Q: The target is a Pseudomonas CENP-V/GFA domain-containing protein: MAIYACHCRDCQTWSGSSFAMHALMPEDAFTVSGEPVEYAYDEGGQHSVHSLCGVCHTRLYNTTSAAPGMKVLRVGTLDRSPDVTPMAHIWVKHKQPWLLLPAGVPSWPQSPSPEGFAQALSNAG

The starting nanobody, numbered sequentially, is: QVQLQESGGGLVQPGGSLRLSCAASGSLFGLYAEGWYRQAPGKQREPVAISYPDGSLYYAEPVKGRFTISRDNAQNKVYLQMNSLKPEDTAVYYCWLFWLLTETASWGQGTQVTVSS

A model of the two together, with the target as the first chain:
């Protein structure tokens, strides 16, 4: 699973944290426990359904008509989230200044080129 | 807009093989995932095989061990090698590219695969 961290200001606001981590996963690749609450909206001709924890209302994942049968995860909400690390950092021009990025992990001031991004993710090791 | 065109579909006997090809034109800036979906008559479109930039792969359970996704970066093509085909693999197969940050996709027009005696 390819995971990256986005430091843009929208991702900081949306996550309520210093950055957001995202991944697209097939819905059969993980298990949701409990009873999530759902919130649906339409934007730009796409229908999105967001699932939130029924207790704390933290956003867990969403679905999108652009990726049927898949879920976009908030990676920090996975039970195994301590076991995953981002393979790349994007939008570091807006990174909170107290954060130190790991040496040897690629970073970009804004969005990387597709070629550079794919290469950085493939070299994680 | 990235445009996608599939080829390589057709009629094949059970146990046979086909290789699907997808040609992409346009900018792939920020591309997160690429792969293949399929839609059988009367059913919903479903993911079949997905390739992520880190080399990790997803295969739907019914196709594991029989289908292989690959990419030719020099020609901007994505392939699906389909071996040991079964009648239940009969569907229209779609090439798909996905941009996670914008949650947008590009779809091909589809290519028909029919597995029949």
């Amino acid at each position: 699973m390819a995971i990256y961290a986005c430091h843009c200001r929208d991702c900081q606001t949306w996550s309520g944290s210093s950055f957001a981590m995202h991944a697209l996963m097939p819905e059969d690749a993980f298990t949701v426990s409990g009873e999530p609450v759902e919130y649906a909206y339409d934007e730009g001709g796409q229908h999105s359904v967001h699932s939130l924890c029924g207790v704390c209302h933290t956003r867990l994942y969403n679905t999108t008509s652009a990726a049927p049968g898949m879920k976009v995860l908030r990676v920090g909400t996975l039970d195994r989230s301590p076991d995953v690390t981002p393979m790349a950092h994007i939008w570091v021009k807006h990174k909170q200044p107290w954060l130190l990025l790991p040496a040897g992990v690629p970073s970009w001031p804004q969005s990387p080129s597709p070629e550079g991004f794919a290469q950085a993710l493939s070299n994680a090791g | 807009q990235v445009q996608l065109q599939e080829s390589g579909g057709g009629l094949v006997q059970p146990g046979g093989s086909l290789r699907l090809s997808c040609a992409a034109s346009g900018s792939l800036f920020g591309l997160y995932a690429e792969g293949w979906y399929r839609q059988a008559p009367g059913k919903q479109r479903e993911p079949v095989a997905i390739s992520y930039p880190d080399g990790s792969l997803y295969y739907a359970e019914p196709v594991k061990g029989r289908f292989t996704i690959s990419r030719d970066n020099a020609q901007n093509k994505v392939y699906l090698q389909m071996n040991s085909l079964k009648p239940e693999d009969t569907a229209v197969y779609y090439c798909w590219l996905f941009w996670l940050l914008t949650e947008t996709a590009s779809w091909g027009q589809g290519t028909q695969v029919t597995v029949s005696s």

A: All structures and outcomes here are computed, not measured, with each effect drawn from comparing predicted interfaces.

Q: What does p.Phe29Asp do in the binder's CDR1, where phenylalanine has no steady target contact?

A: Computed binding goes up, and this mutant becomes the running best. Asp29 rests against target Pro114, despite the like charge of nearby Glu115, and binder Tyr32 and Glu103 gain contacts. Replacing an idle hydrophobic ring may help the loop settle.

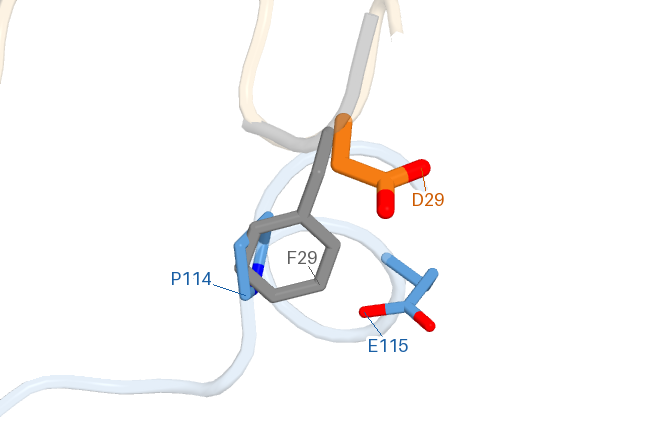
Overlay of p.Phe29Asp near target Pro114 and Glu115, with the old side chain gray, the new one orange and target residues blue. These views use one predicted model apiece and draw its polar contacts as dashes; the description keeps to bonds found in a majority of the models.

Q: In CDR3, Phe98 lies against target Leu24, Thr64, Ala66 and Ala67. What about p.Phe98Gly?

A: It is predicted to bind far worse, with no reliable pose. Glycine probably leaves a hole where the ring bridged separate target segments.

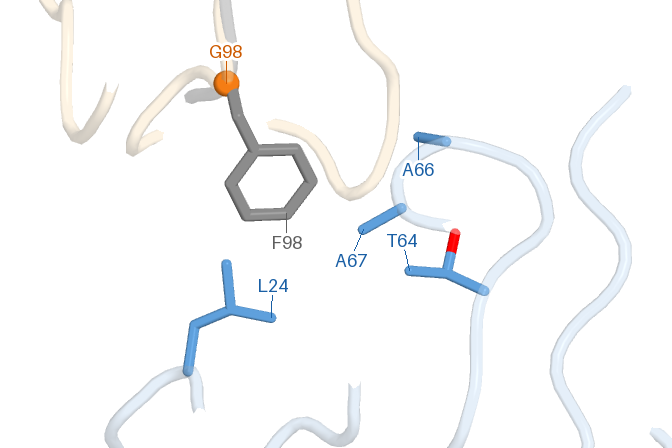
Overlay of p.Phe98Gly with target Leu24, Thr64, Ala66 and Ala67.

Q: And p.Asp29Arg, reversing the charge beside target Pro114 and Glu115?

A: Computed binding hardly moves, so Asp29 stays. Arginine hydrogen-bonds to the backbone of target Ser111, while binder Pro53 and Tyr58 each lose a contact. Charge here seems to matter little.

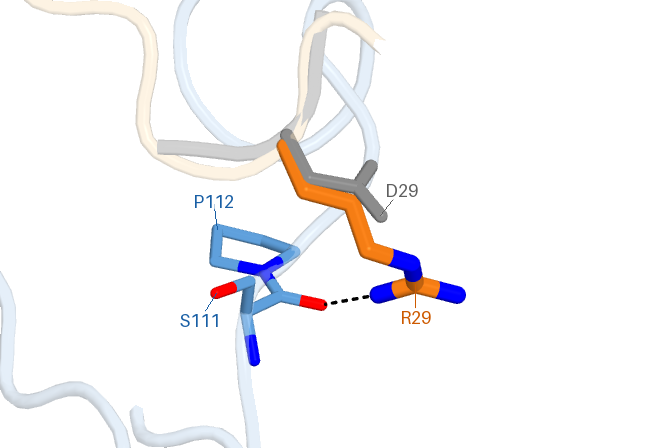
Overlay of p.Asp29Arg with target Ser111 and Pro112.

Q: Ile50 in CDR2 touches target Met70. How does p.Ile50Val fare?

A: The calculation shows no clear preference, and Ile50 remains. Valine still reaches Met70, so the extra carbon appears dispensable.

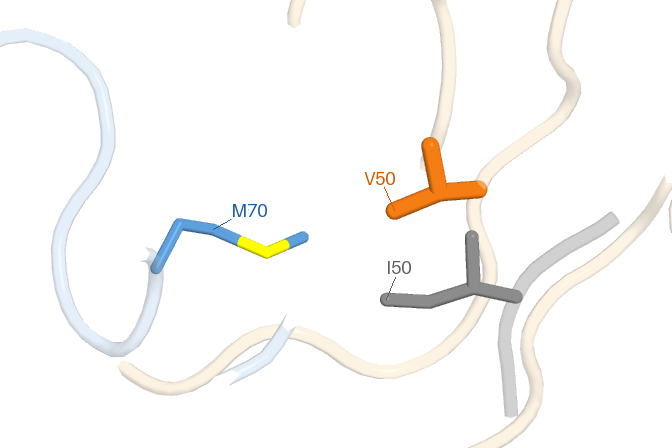
p.Ile50Val beside target Met70.

Q: Tyr32 in CDR1 hydrogen-bonds to the backbone of target Ala2 and Leu24, and nestles against both and Leu121. What follows from p.Tyr32Asn?

A: The edit is predicted to weaken binding. Asparagine touches target Phe117 instead, and binder Pro53, Trp96 and Leu100 lose contacts. It is probably too short to reach tyrosine's backbone partners.

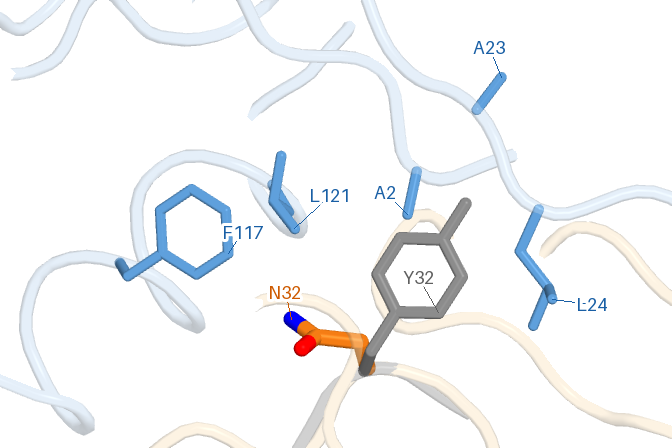
p.Tyr32Asn with target Ala2, Leu24, Phe117 and Leu121.

Q: Leu31 grazes target Ala118, while Glu103 in CDR3 hydrogen-bonds to target Asn62 and touches Thr64. What if p.Leu31Ala and p.Glu103Gln come together?

A: This mutant is predicted to bind more tightly and becomes the running best. Ala31 still grazes Ala118, and neutral Gln103 keeps the Asn62 bond without the Thr64 contact. Binder Asp29 eases off target Pro114. The contacts don't explain the gain, and neither edit can be credited alone.

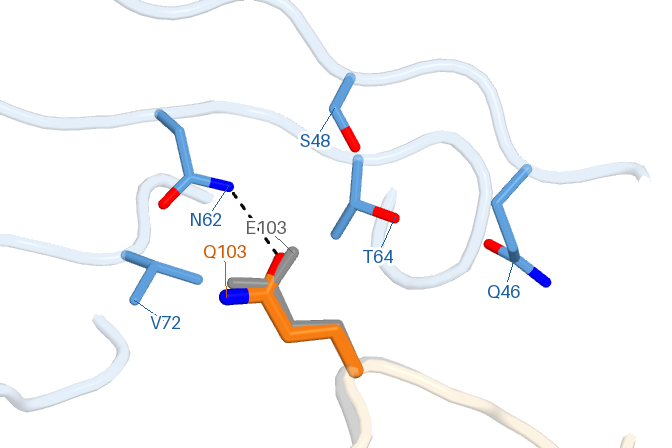
p.Glu103Gln with target Gln46, Asn62 and Thr64.

Q: Asp29 now only brushes target Pro114, Glu115 and Ala118, and Tyr32 retains its backbone bonds. How about p.Asp29Glu with p.Tyr32Trp?

A: Computed binding goes down, and neither is kept. Glu29 skims target Ala118 and Gln119. Trp32 touches target Ala2, Ile3, Tyr4, Leu24, Phe117 and Leu121 but makes neither backbone bond. Broader packing may not replace those bonds, though the paired edits leave the cause uncertain.

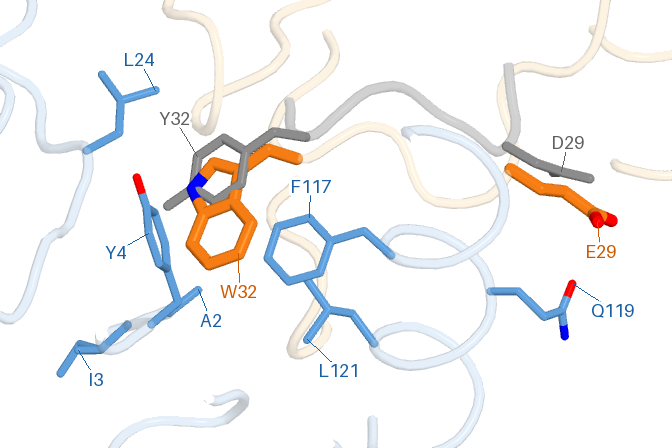
p.Tyr32Trp and p.Asp29Glu with target Ala2, Tyr4, Leu24, Phe117, Gln119 and Leu121.

Q: What does p.Tyr32Leu do at that same site by target Ala2, Leu24 and Leu121?

A: It is strongly disfavored by the calculation. Leucine only grazes target Ala118, and binder Leu100 loses target Ala23 and Val72. Hydrophobicity alone apparently cannot replace tyrosine's reach and hydroxyl.

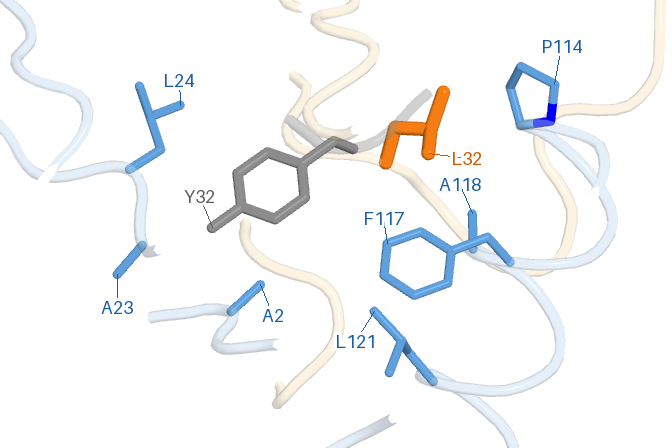
p.Tyr32Leu with target Ala2, Leu24, Ala118 and Leu121.

Q: Ala105 in CDR3 sits against target Ala66. What comes of p.Ala105Tyr?

A: Computed binding goes down sharply, and no dependable pose emerges. There is probably no room for a ring so close to that target loop.

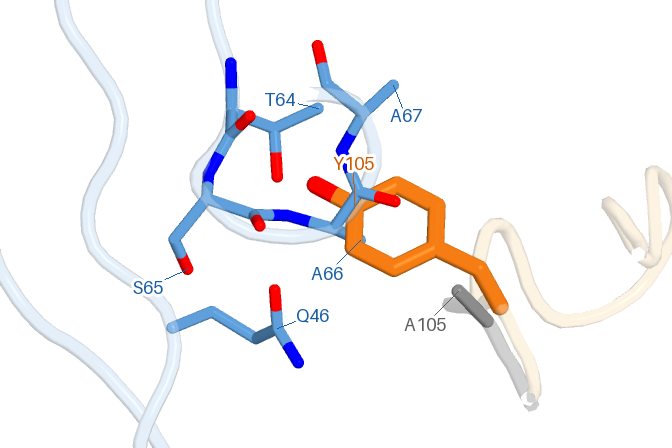
Overlay of p.Ala105Tyr with target Thr64, Ser65, Ala66 and Ala67.

Q: Tyr52 in CDR2 leans on target Leu24 and hydrogen-bonds to its backbone. And p.Tyr52Leu?

A: Predicted binding is about the same, so the running best stands. Leucine makes only glancing contact with Leu24, and binder Pro47 shifts from target Met70 to Gly69. This backbone bond seems expendable.

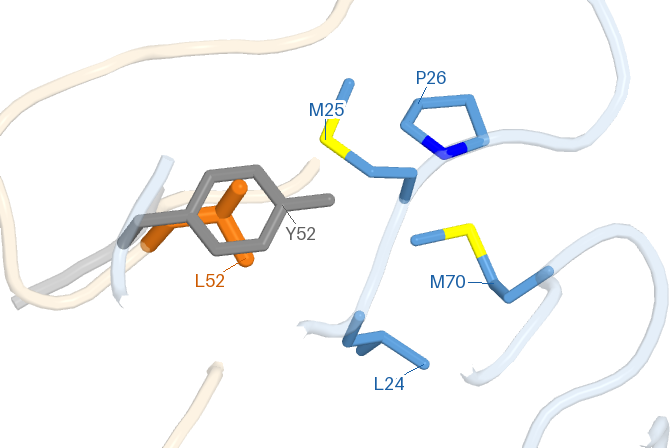
p.Tyr52Leu with target Leu24, Pro26 and Met70.

Q: What about p.Tyr32Arg, replacing the ring that meets target Ala2, Leu24 and Leu121?

A: The mutant is predicted to bind much more weakly. Arginine finds no stable partner, and binder Leu100 again loses target Ala23 and Val72. A flexible, charged chain likely suits this nonpolar site poorly and, like the other replacements, misses the backbone bonds.

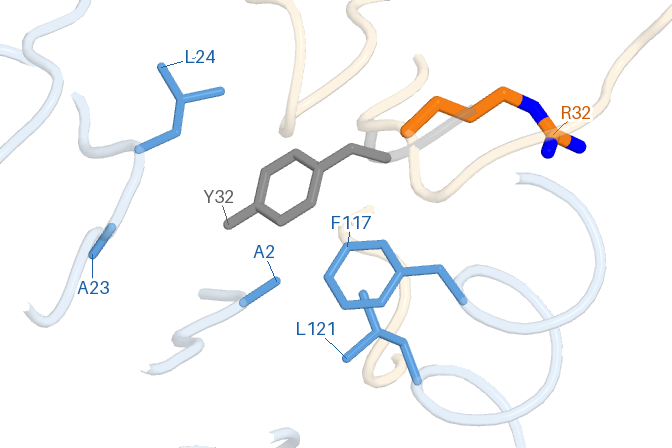
p.Tyr32Arg with target Ala2, Leu24, Phe117 and Leu121.

Q: Neighboring Ala33 has no consistent target contact. What does p.Ala33His do?

A: The calculation disfavors it heavily. Histidine reaches target Leu24, but binder Tyr32 loses both backbone bonds and its packing against target Ala2. The added bulk seems to displace a more valuable neighbor.

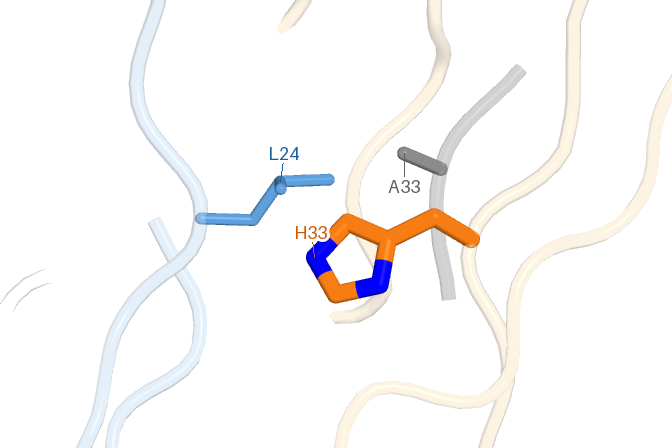
p.Ala33His beside target Leu24.

Q: Leu100 in CDR3 contacts target Tyr4, Ala23 and Val72. How does p.Leu100Asn compare?

A: It is predicted to bind worse. Asparagine touches and hydrogen-bonds to Tyr4 but gives up Ala23 and Val72. The polar bond probably cannot repay the lost hydrophobic packing.

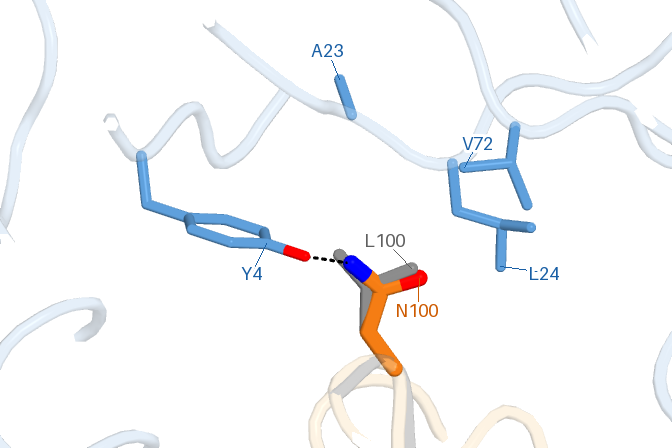
p.Leu100Asn with target Tyr4, Ala23 and Val72.

Q: Asp54 in CDR2 hydrogen-bonds to the backbone of target Met1 and touches Ala2. What happens with p.Asp54Tyr?

A: It is predicted to weaken binding greatly. Tyrosine lies against target Met87 and Leu121 instead, and binder Tyr58 loses its bond to target Asp28. A short polar side chain may be needed to hold the start of the target chain.

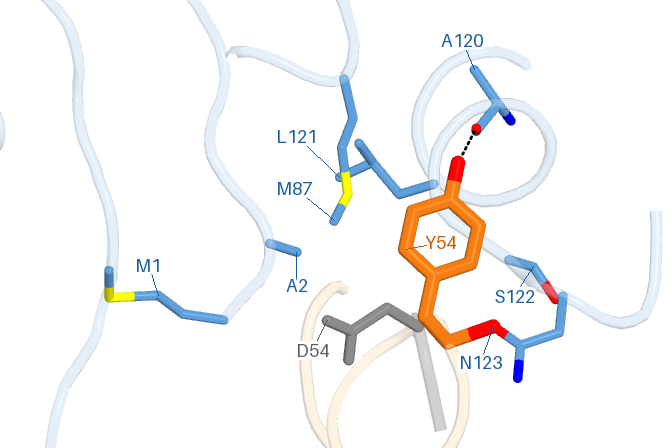
p.Asp54Tyr with target Met1, Ala2, Met87 and Leu121.

Q: Tyr58 in CDR2 touches target Pro26 and hydrogen-bonds to Asp28. Trp96 in CDR3 bonds to the backbone of target Ala66 and touches Ala67. What of p.Tyr58Val plus p.Trp96Val?

A: The pair is predicted to bind far worse, leaving no trustworthy pose. Valine offers neither a broad ring nor a side-chain hydrogen bond, which may explain the loss, but the two effects cannot be separated.

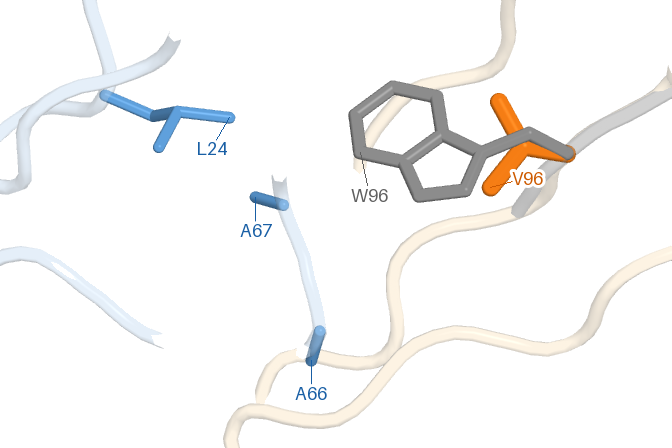
Overlay of p.Trp96Val with target Leu24, Ala66 and Ala67.

Q: And p.Tyr52Phe, removing the hydroxyl from the residue bonded to target Leu24?

A: This edit is predicted to strengthen binding and is carried forward. Phenylalanine loses the bond but lies against both Leu24 and Pro26. Since leucine merely matched tyrosine, a fully nonpolar ring probably fits this patch best.

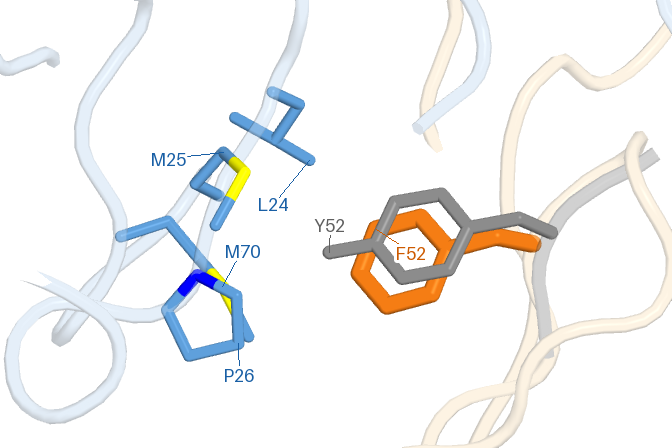
p.Tyr52Phe with target Leu24, Met25, Pro26 and Met70.

Q: Which design is best overall?

A: The one combining p.Phe29Asp, p.Leu31Ala, p.Tyr52Phe and p.Glu103Gln, which is predicted to bind far better than the start, with a confidently modelled interface: QVQLQESGGGLVQPGGSLRLSCAASGSLDGAYAEGWYRQAPGKQREPVAISFPDGSLYYAEPVKGRFTISRDNAQNKVYLQMNSLKPEDTAVYYCWLFWLLTQTASWGQGTQVTVSS

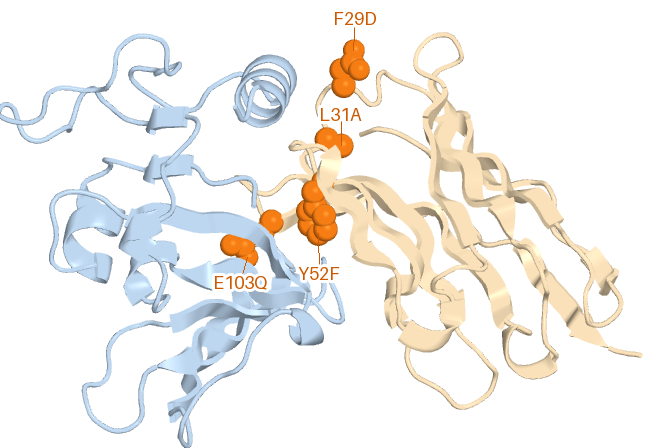
The final complex, with the target pale blue, the binder pale orange and side chains that differ from the start as orange spheres.

Q: What does this target want from a binder?

A: The predictions favor aromatic side chains around target Leu24: binder Tyr32 with its backbone bonds to Ala2 and Leu24, Phe52 reaching Pro26, and Phe98 bridging to Thr64, Ala66 and Ala67. They also favor hydrophobic Leu100 against target Tyr4, Ala23 and Val72, and short, polar Asp54 at target Met1. Binder Tyr58 and Trp96 appear worth keeping, and Ala31 with Gln103 is favored, though each pair is assessed only jointly.

Binder position 29 accepts either charge, and position 50 takes isoleucine or valine. The predictions argue against replacing Tyr32, stripping the ring from 98, making 100 polar, or adding bulk at 33, 54 or 105.